Student: The target is a Gfo/Idh/MocA-like oxidoreductase C-terminal domain-containing protein from Lachnospiraceae: MWILEDVLYIPMKNTNTIKYDFIASSYTHYFNQKQKKRAAGKYPHKVIDMLKEENLNKIKKMTRLENNWNGTGGSAFSDTAIHFFESIIGALVKQPQIAPTGRNSLLMQYEKEDKSLLAFEVGERKTEKVYIPGGDFSLAQVQIFTENVSQRINESVECFYESGEN

The starting design is a 65-residue minibinder: MKVKEVEVKIEKDGKEYTFTLPFIEDPSADISLIMKAKSEDDGEELELAVVYDNKKGKVTAYIVE

Predicted complex (target, then binder):
């Protein structure tokens, strides 16, 4: 139990930066910056393919995360989840920013210049979609779905960027 | 949705960082987001993966690199 108004929750130190980002080089940093910028706009096909390969490589490194990798009890990934993540990433039209969550799921997030966020937490049994218009967390909308995950992500992402002309 | 603020402390490489983060109160959903946040200690901006565990009423965060 925790108390909202004065909660001091201290997640343990972030020890995962070495384990799954150990190959974070200037090259990887360059792609991360381009990925964030290009998630807001149009990209050449070569850049899209490179962003996808970067994400697939990150997922492969997640296979090496051990139990408690985040210092707060984060679980190692199941093989089923890893294969599912790879299948989803391979099918996405636009590449998201990704991060492990610690509960056998992968966070996939898109953002726009107006601070709108579109995030999906993809797990083995369900996917949770969060849409935050204009960076206003009080307006957050949540949906849960269990089927046609890559198709529903692609459709949501298309609407997300098309609704925000400019 | 109701939004409250929670204070989160993260230690990395022997340095402690303090952040005030939004917490989305939704008992029906477990939410996770990537957020850019400034450390209260020195103003350094970091990207955090923020994972809400609504069943336990807890927020877990770590630095994404």
């Amino acid at each position: 139990m925790w108390i909202l108004e004065d909660v001091l929750y201290i997640p343990m130190k972030n020890t995962n930066t070495i384990k799954y980002d150990f190959i974070a080089s200037s090259y990887t940093h360059y792609f991360n910056q381009k990925q964030k910028k290009r998630a807001a706009g149009k990209y050449p096909h070569k850049v899209i393919d490179m962003l996808k390969e970067e994400n697939l490589n990150k997922i492969k490194k997640m296979t090496r995360l051990e139990n408690n990798w985040n210092g707060t009890g984060g679980s190692a990934f199941s093989d089923t989840a890893i294969h599912f993540f790879e299948s989803i990433i391979g099918a996405l039209v636009k590449q998201p920013q990704i991060a492990p969550t610690g509960r056998n799921s992968l966070l996939m997030q898109y953002e726009k210049e107006d601070k709108s966020l579109l995030a999906f937490e993809v797990g083995e049994r369900k996917t949770e979609k969060v849409y935050i218009p204009g960076g206003d967390f009080s307006l957050a909308q949540v949906q849960i779905f269990t089927e046609n995950v890559s198709q529903r992500i692609n459709e949501s992402v298309e609407c997300f960027y098309e609704s925000g002309e400019n | 949705m109701k939004v409250k603020e929670v204070e989160v402390k993260i230690e990395k490489d022997g340095k402690e960082y303090t952040f005030t983060l939004p917490f989305i109160e939704d008992p029906s959903a477990d939410i996770s987001l990537i957020m850019k946040a400034k450390s209260e200690d020195d103003g350094e901006e970091l990207e955090l993966a923020v994972v809400y565990d609504n069943k336990k009423g807890k927020v877990t965060a770590y630095i994404v690199e």

How does it sit?

Tutor: Every structure and binding effect here is computed, not measured. The binder's third strand lies along the target, with Ile31 and Ile34 making backbone hydrogen bonds to target Arg103 and Gln109. Between them, Ser32 hydrogen-bonds to target Glu121, and Leu33 rests against target Ile132 and Phe137. Binder Val3, Pro22, Ile24 and Met35 also gather around that phenylalanine, while Tyr62, on the fifth strand, meets a patch including target Trp69 and Pro100. This design is our first reference, meaning the best so far.

Student: Would you expect Ile10 to Ser, Leu33 to Arg and Asp53 to Lys to destabilise the complex?

Tutor: Yes, it is likely greatly destabilised, and no reliable pose emerges. Binder Ile10 and Asp53 only graze the target, whereas Leu33 sits against two hydrophobic side chains. Putting a charge there is the plausible culprit, though the edits aren't separated. The reference stays.

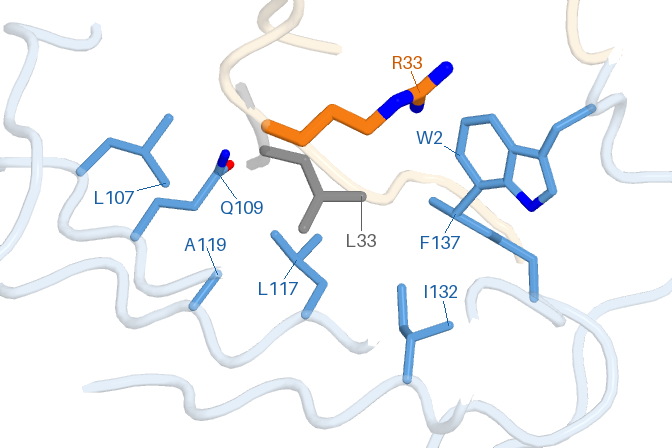
Leu33 to Arg, with the old side chain gray, the new one orange, and target residues including Ile132 and Phe137 blue. These views use one predicted model apiece and draw its polar contacts as dashes; a bond that most other predictions lack is treated as absent in the text.

Student: Would Lys9 to Val, Asp26 to Ile and Asn54 to Asp compromise the binder's hold?

Tutor: Yes, they likely compromise it, so they are dropped. Loop residue Ile26 makes fuller contact with target Val142, but the pose shifts and binder Met1 loses that same partner, while Val51 leaves target Arg103. Positions 9 and 54 make little or no contact. The gain may not repay the losses.

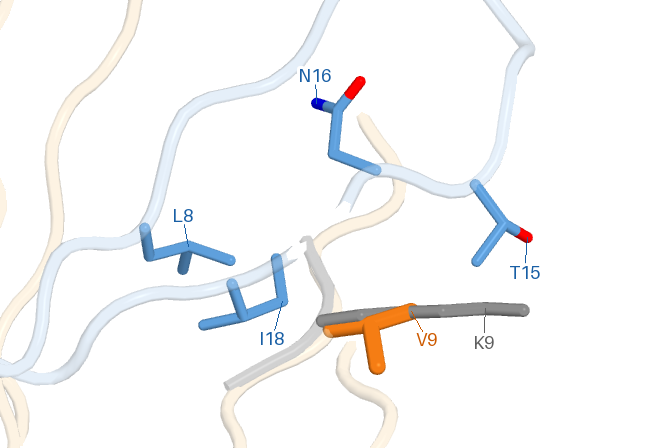
Lys9 to Val near target Asn16 and Ile18, with the old binder laid onto the new pose.

Student: Do Met35 to Leu and Ala49 to Val reduce binding?

Tutor: No, they increase predicted binding, and this candidate becomes the reference. Leu35 keeps methionine's contact with target Phe137. On the fourth strand, Val49 settles against target Ala99, which alanine hardly reached. A less flexible side chain at 35 or better filling at 49 could explain the gain.

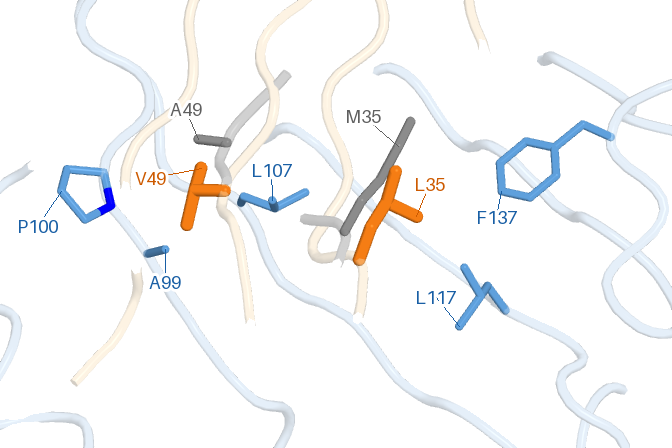
Met35 to Leu and Ala49 to Val, with target Ala99, Pro100 and Phe137.

Student: Any binding penalty from Met1 to Ala and Lys9 to Leu?

Tutor: None predicted, and no bonus either, so the reference stands. Ala1 gives up packing against target Ala140 and Val142 but keeps the backbone hydrogen bond to target Ser138. Leu9 has no lasting contact. The methionine side chain therefore looks dispensable.

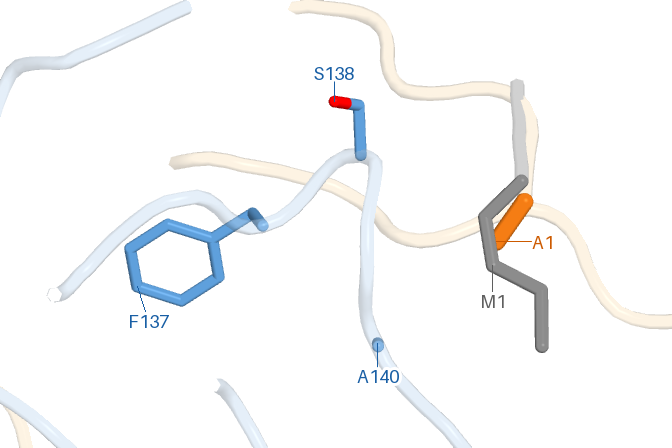
Met1 to Ala beside target Phe137, Ser138 and Ala140, with the old binder overlaid on the new pose.

Student: Would Glu7 to Asn, Ile10 to Met and Leu35 to Ile destabilise the complex?

Tutor: Yes, it is likely destabilised, and we keep the reference. Ile35 loses target Phe137, and binder Met1 loses its bond to target Ser138. Positions 7 and 10 remain peripheral. Isoleucine branches nearer the backbone than leucine or methionine, so its shape may suit the ring less well.

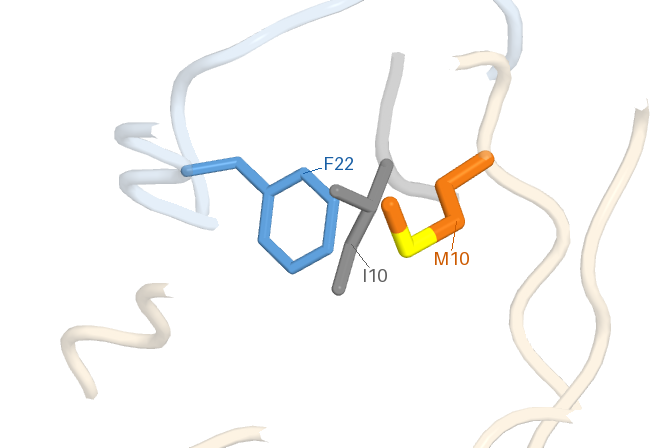
Ile10 to Met near target Phe22, with the old binder overlaid on the new pose.

Student: Would Glu11 to Leu, Glu47 to Gln and Tyr52 to Trp loosen the hold?

Tutor: Unlikely; the hold probably stays the same, as does the reference. Gln47 still hydrogen-bonds to target Gln97, suggesting that no charge is needed there. Position 52 bonds to target Arg103 through its backbone, which tryptophan does too, and Leu11 finds no steady partner.

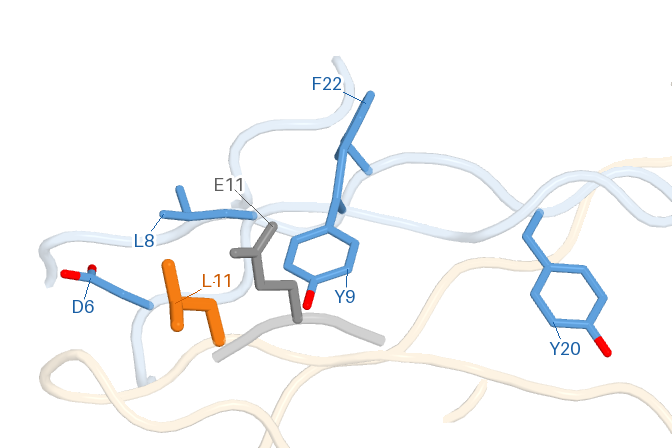
Glu11 to Leu, with target Tyr9, Tyr20 and Phe22.

Student: Do Ser32 to Val, Leu33 to Tyr and Tyr62 to Met reduce binding?

Tutor: Yes, predicted binding falls sharply, with no trustworthy pose, and the candidate is set aside. Valine lacks the hydroxyl that bonds to target Glu121. Tyrosine may crowd the space beside target Ile132 and Phe137, and methionine replaces a ring lying against target Trp69 and Pro100. Any of these could contribute.

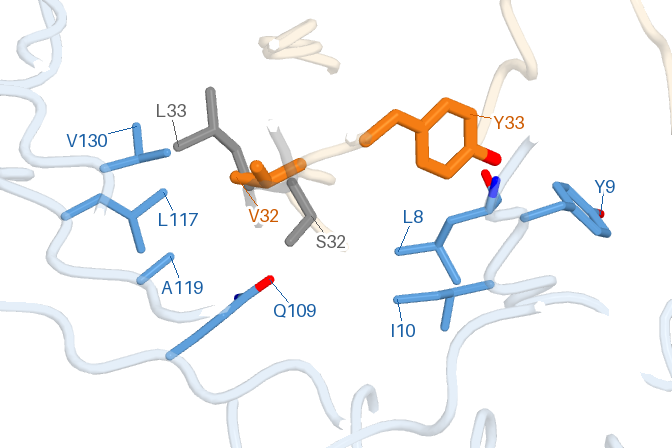
Ser32 to Val and Leu33 to Tyr, with target Gln109, Leu117 and Val130.

Student: Any penalty from Glu7 to Lys, Glu11 to Pro and Ser32 to Ala?

Tutor: Yes, a predicted penalty, so none is kept. Ala32 still touches target Leu107 but cannot hydrogen-bond to target Glu121. On the first strand, Lys7 brushes target Glu5 and Pro11 meets target Tyr9. Depriving a carboxylate of its hydroxyl partner is a reasonable explanation, though it isn't isolated.

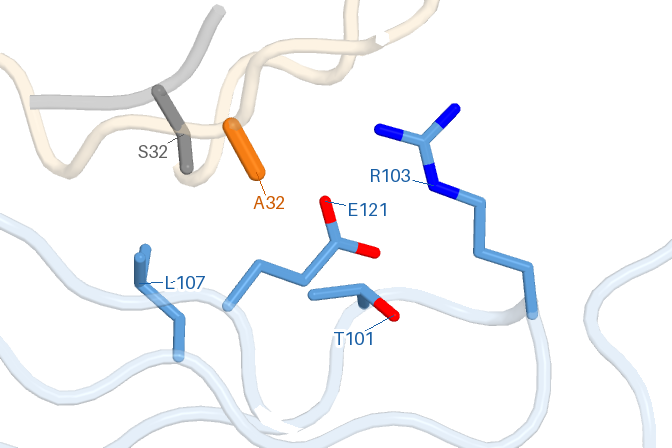
Ser32 to Ala among target Thr101, Arg103, Leu107 and Glu121.

Student: Would you expect Glu5 to Leu, Val51 to Leu and Tyr52 to Gln to destabilise the complex?

Tutor: No, it is likely stabilised, and all three enter the reference. Val51 rested on target Thr101; the longer leucine also reaches target Arg103, whose side chain offers a hydrocarbon stretch below its charge. Gln52 keeps the backbone bond to that arginine, and Leu5 skims target Trp2, Ile10 and Met12. Binder Lys36 loses a salt bridge to target Glu111, but the added packing may outweigh that.

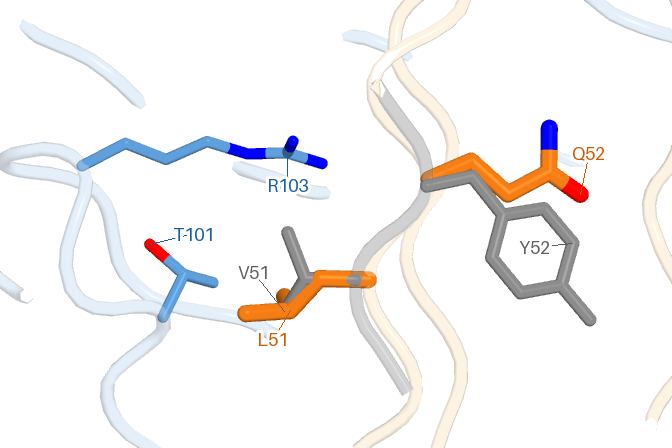
Val51 to Leu and Tyr52 to Gln beside target Thr101 and Arg103.

Student: Would Leu5 to Met, Glu11 to Tyr and Asp30 to Glu compromise the hold?

Tutor: Unlikely; it probably stays the same, and the reference remains. In the loop, Glu30 keeps its backbone bond to target Glu128 and adds a salt bridge to target Lys126. Binder Glu16 gains hydrogen bonds too, while positions 5 and 11 stay marginal. New polar contacts compete with water, which may be why they bring no clear gain.

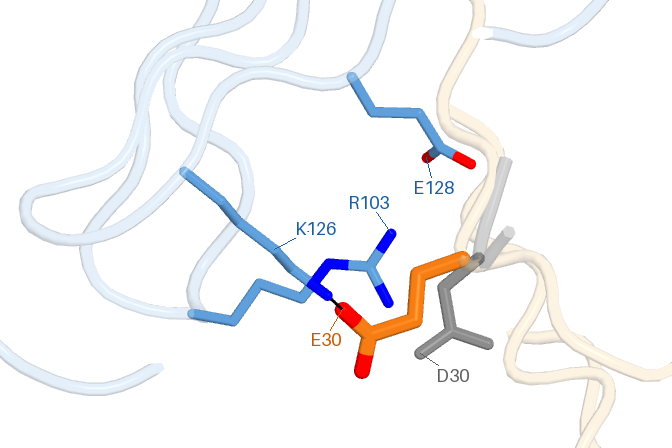
Asp30 to Glu with target Arg103, Lys126 and Glu128, the old binder overlaid on the new pose.

Student: Do Ile24 to Leu, Ala29 to Thr and Val64 to Leu reduce binding?

Tutor: No, modelled binding increases, making this the reference. Loop residue Thr29 nestles against target Glu128, Val142 and Ile144, which alanine only brushed. Leu64 reaches target Ala99, where valine had no steady contact. Leu24 keeps target Phe137 but lets go of Ala140. Slightly larger side chains seem to fill gaps at two separate sites.

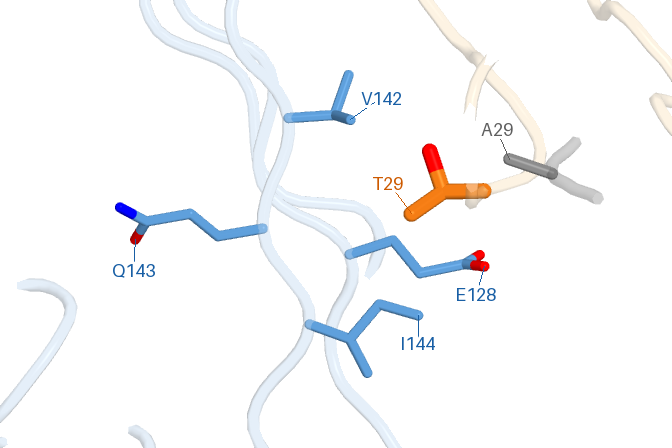
Ala29 to Thr with target Glu128, Val142 and Ile144.

Student: Any penalty from Lys12 to Tyr and Gln52 to Tyr?

Tutor: Yes, a large predicted penalty, with the binder in a different pose, so neither is kept. Position 12 has no lasting contact before or after, and position 52 retains its backbone bond to target Arg103. These contacts don't explain the result, especially since earlier references carried Tyr52.

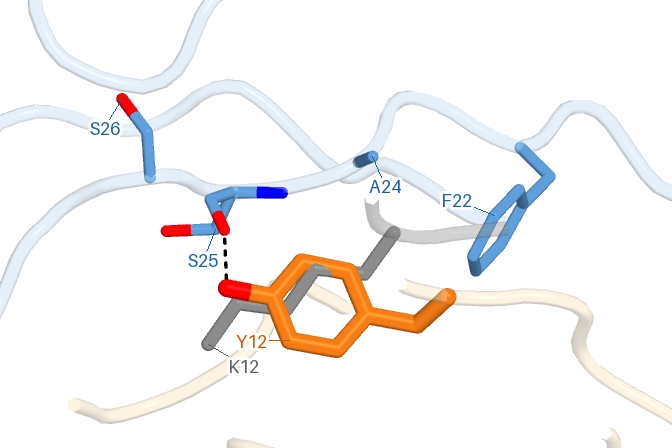
Lys12 to Tyr with target Phe22, Ala24 and Ser25, the old binder overlaid on the new pose.

Student: Would Asp30 to Gly, Leu51 to Asn and Leu64 to Asp destabilise the complex?

Tutor: Yes, it is likely destabilised, leaving the reference unchanged. Target Arg103 loses its salt bridge with binder Asp30, its packing with Leu51 and its bond to the Ile31 backbone. Asp64 trades contact with target Ala99 for a salt bridge to target Lys58. Stripping the arginine's partners may be the main cost, although binder Ser32 gains a bond to it.

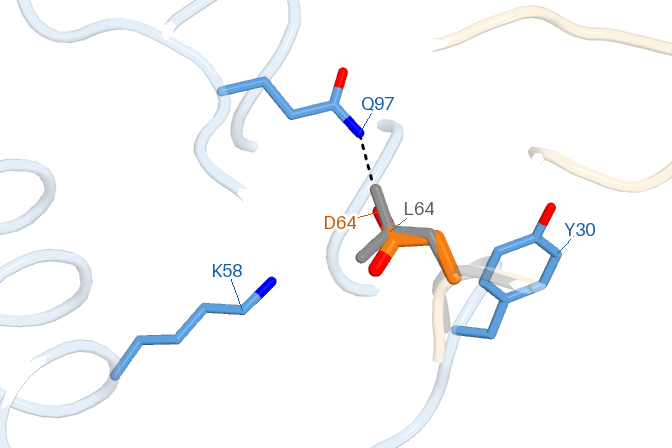
Leu64 to Asp with target Tyr30, Lys58 and Gln97, the old binder overlaid on the new pose.

Student: Would Ile10 to Val and Glu11 to Pro weaken the hold?

Tutor: Unlikely; the hold is probably unchanged, and we keep the reference. Neither first-strand position engages the target steadily, before or after. Proline being tolerated here adds some suspicion to Ser32 to Ala in the earlier candidate containing both.

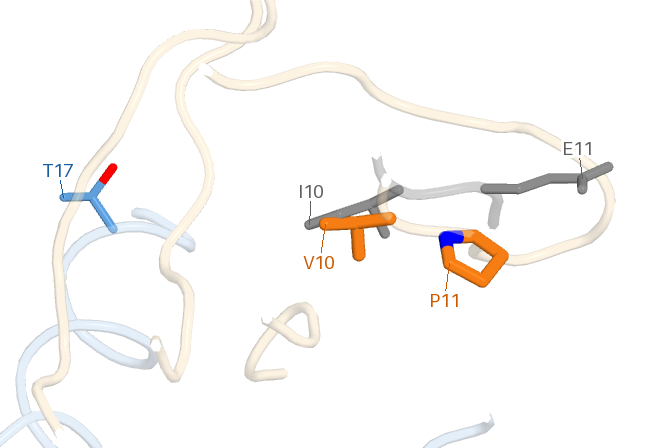
Ile10 to Val and Glu11 to Pro, with target Thr17.

Student: Do Gln52 to Leu and Leu64 to Tyr reduce binding?

Tutor: Yes, they reduce predicted binding and are dropped. Tyr64 keeps target Ala99, adds Gln97 and hydrogen-bonds to the target's Ile98 backbone, while Leu52 retains its backbone bond. But as the pose shifts, target Glu128 loses its bond to binder Asp30 and swaps packing with Thr29 for a hydrogen bond. A local gain may be paid for elsewhere.

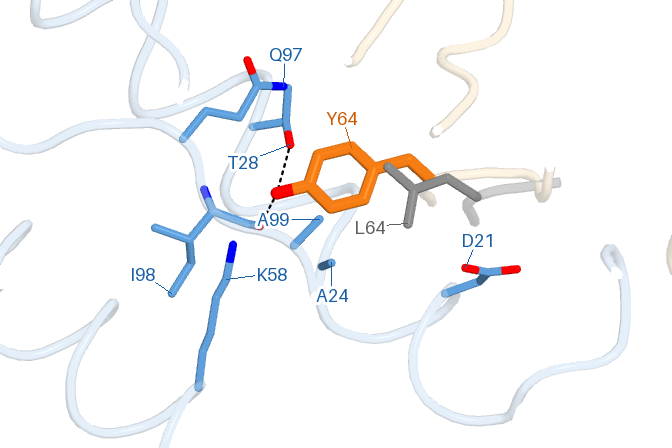
Leu64 to Tyr with target Gln97, Ile98 and Ala99.

Student: Any penalty from Val3 to Glu, Leu33 to Asn and Leu35 to Tyr?

Tutor: Yes, a heavy one is predicted, so the reference stays. Polar Asn33 loses leucine's snug fit against target Ile132 and Phe137. Glu3 and Tyr35 both still contact that phenylalanine, but Glu3 brings negative charge near target Asp136. Binder Met1 and Asp30 also lose backbone bonds. Lost hydrophobic packing and repulsion plausibly combine.

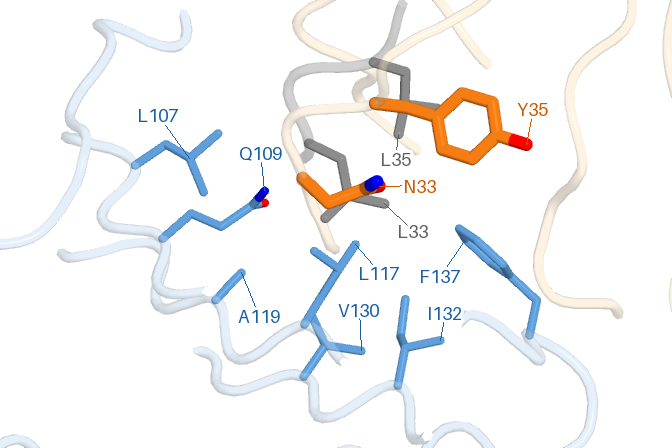
Leu33 to Asn and Leu35 to Tyr, with target Leu117, Ile132 and Phe137.

Student: Would you expect Thr29 to Ser and Val49 to Pro to destabilise the complex?

Tutor: Yes, it is likely much less stable, and neither carries forward. Without threonine's methyl group, Ser29 only grazes target Val142 and Ile144. Pro49 does contact target Ala99, but proline lacks a backbone NH and may distort the fourth strand. Binder Leu24 also leaves target Phe137. Either edit could be responsible.

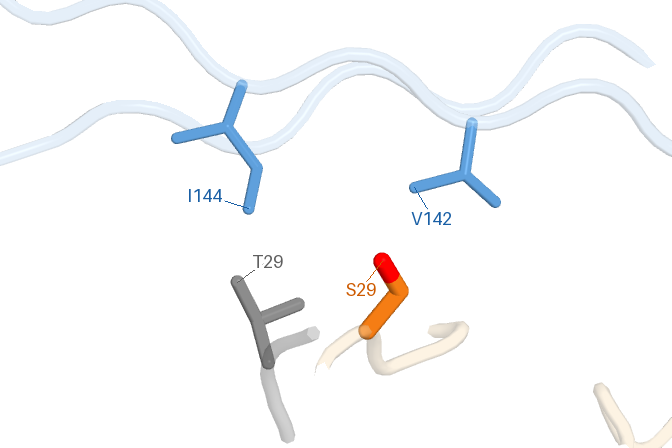
Thr29 to Ser with target Val142 and Ile144, the old binder overlaid on the new pose.

Student: Would Leu24 to Val, Gln52 to Asp and Asp53 to Glu compromise the hold?

Tutor: Yes, they likely compromise it, so the reference stands. On the second strand, the shorter Val24 contacts target Ala140 instead of Phe137. Positions 52 and 53 gain no salt bridge with nearby target Arg103, and binder Asp30 loses its packing there and its bond to target Glu128. Those losses may account for the decline.

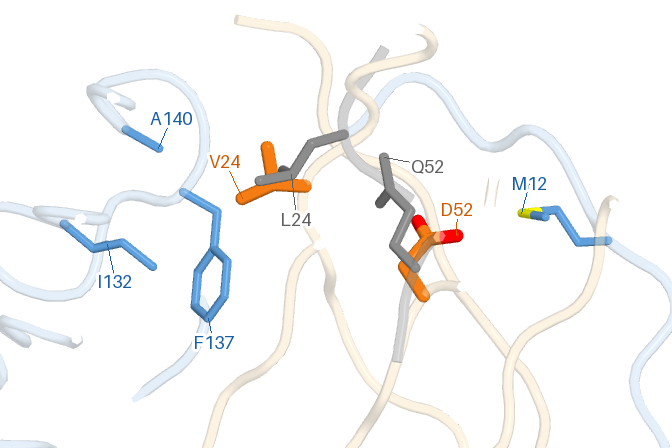
Leu24 to Val and Gln52 to Asp, with target Ile132, Phe137 and Ala140.

Student: Which design comes out best overall?

Tutor: The one combining Glu5 to Leu, Ile24 to Leu, Ala29 to Thr, Met35 to Leu, Ala49 to Val, Val51 to Leu, Tyr52 to Gln and Val64 to Leu. Its predicted binding is far better than the start's, and its interface is confidently modelled: MKVKLVEVKIEKDGKEYTFTLPFLEDPSTDISLILKAKSEDDGEELELVVLQDNKKGKVTAYILE

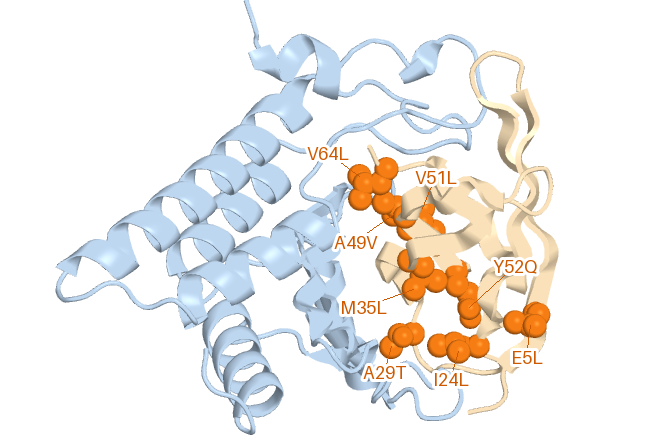
The whole final complex, with the target pale blue, the binder pale orange and side chains that differ from the start as orange spheres.

Student: So what does this target want from a binder?

Tutor: The edits came in groups, so individual preferences are inferences. The predictions favor a hydrophobic cluster around target Phe137, built from binder Val3, Pro22 and leucines at 24, 33 and 35. Alongside it, they favor backbone bonds from Ile31 and Ile34, and a small hydroxyl at 32 for target Glu121.

Target Arg103 appears best served by an acidic residue at binder position 30, leucine at 51 and the backbone of 52, where the best design has glutamine. Around the edges, the predictions favor Thr29 against target Val142 and Ile144, Tyr62 against target Trp69, Leu64 against target Ala99, and a hydrogen-bonding side chain at 47 for target Gln97.

They disfavor candidates with charged, polar or bulky aromatic replacements at binder position 33, shorter side chains at 24 or 29, isoleucine at 35, an acid at 3 or proline at 49. Extra contacts at the rim seem worth little when the existing ones slip.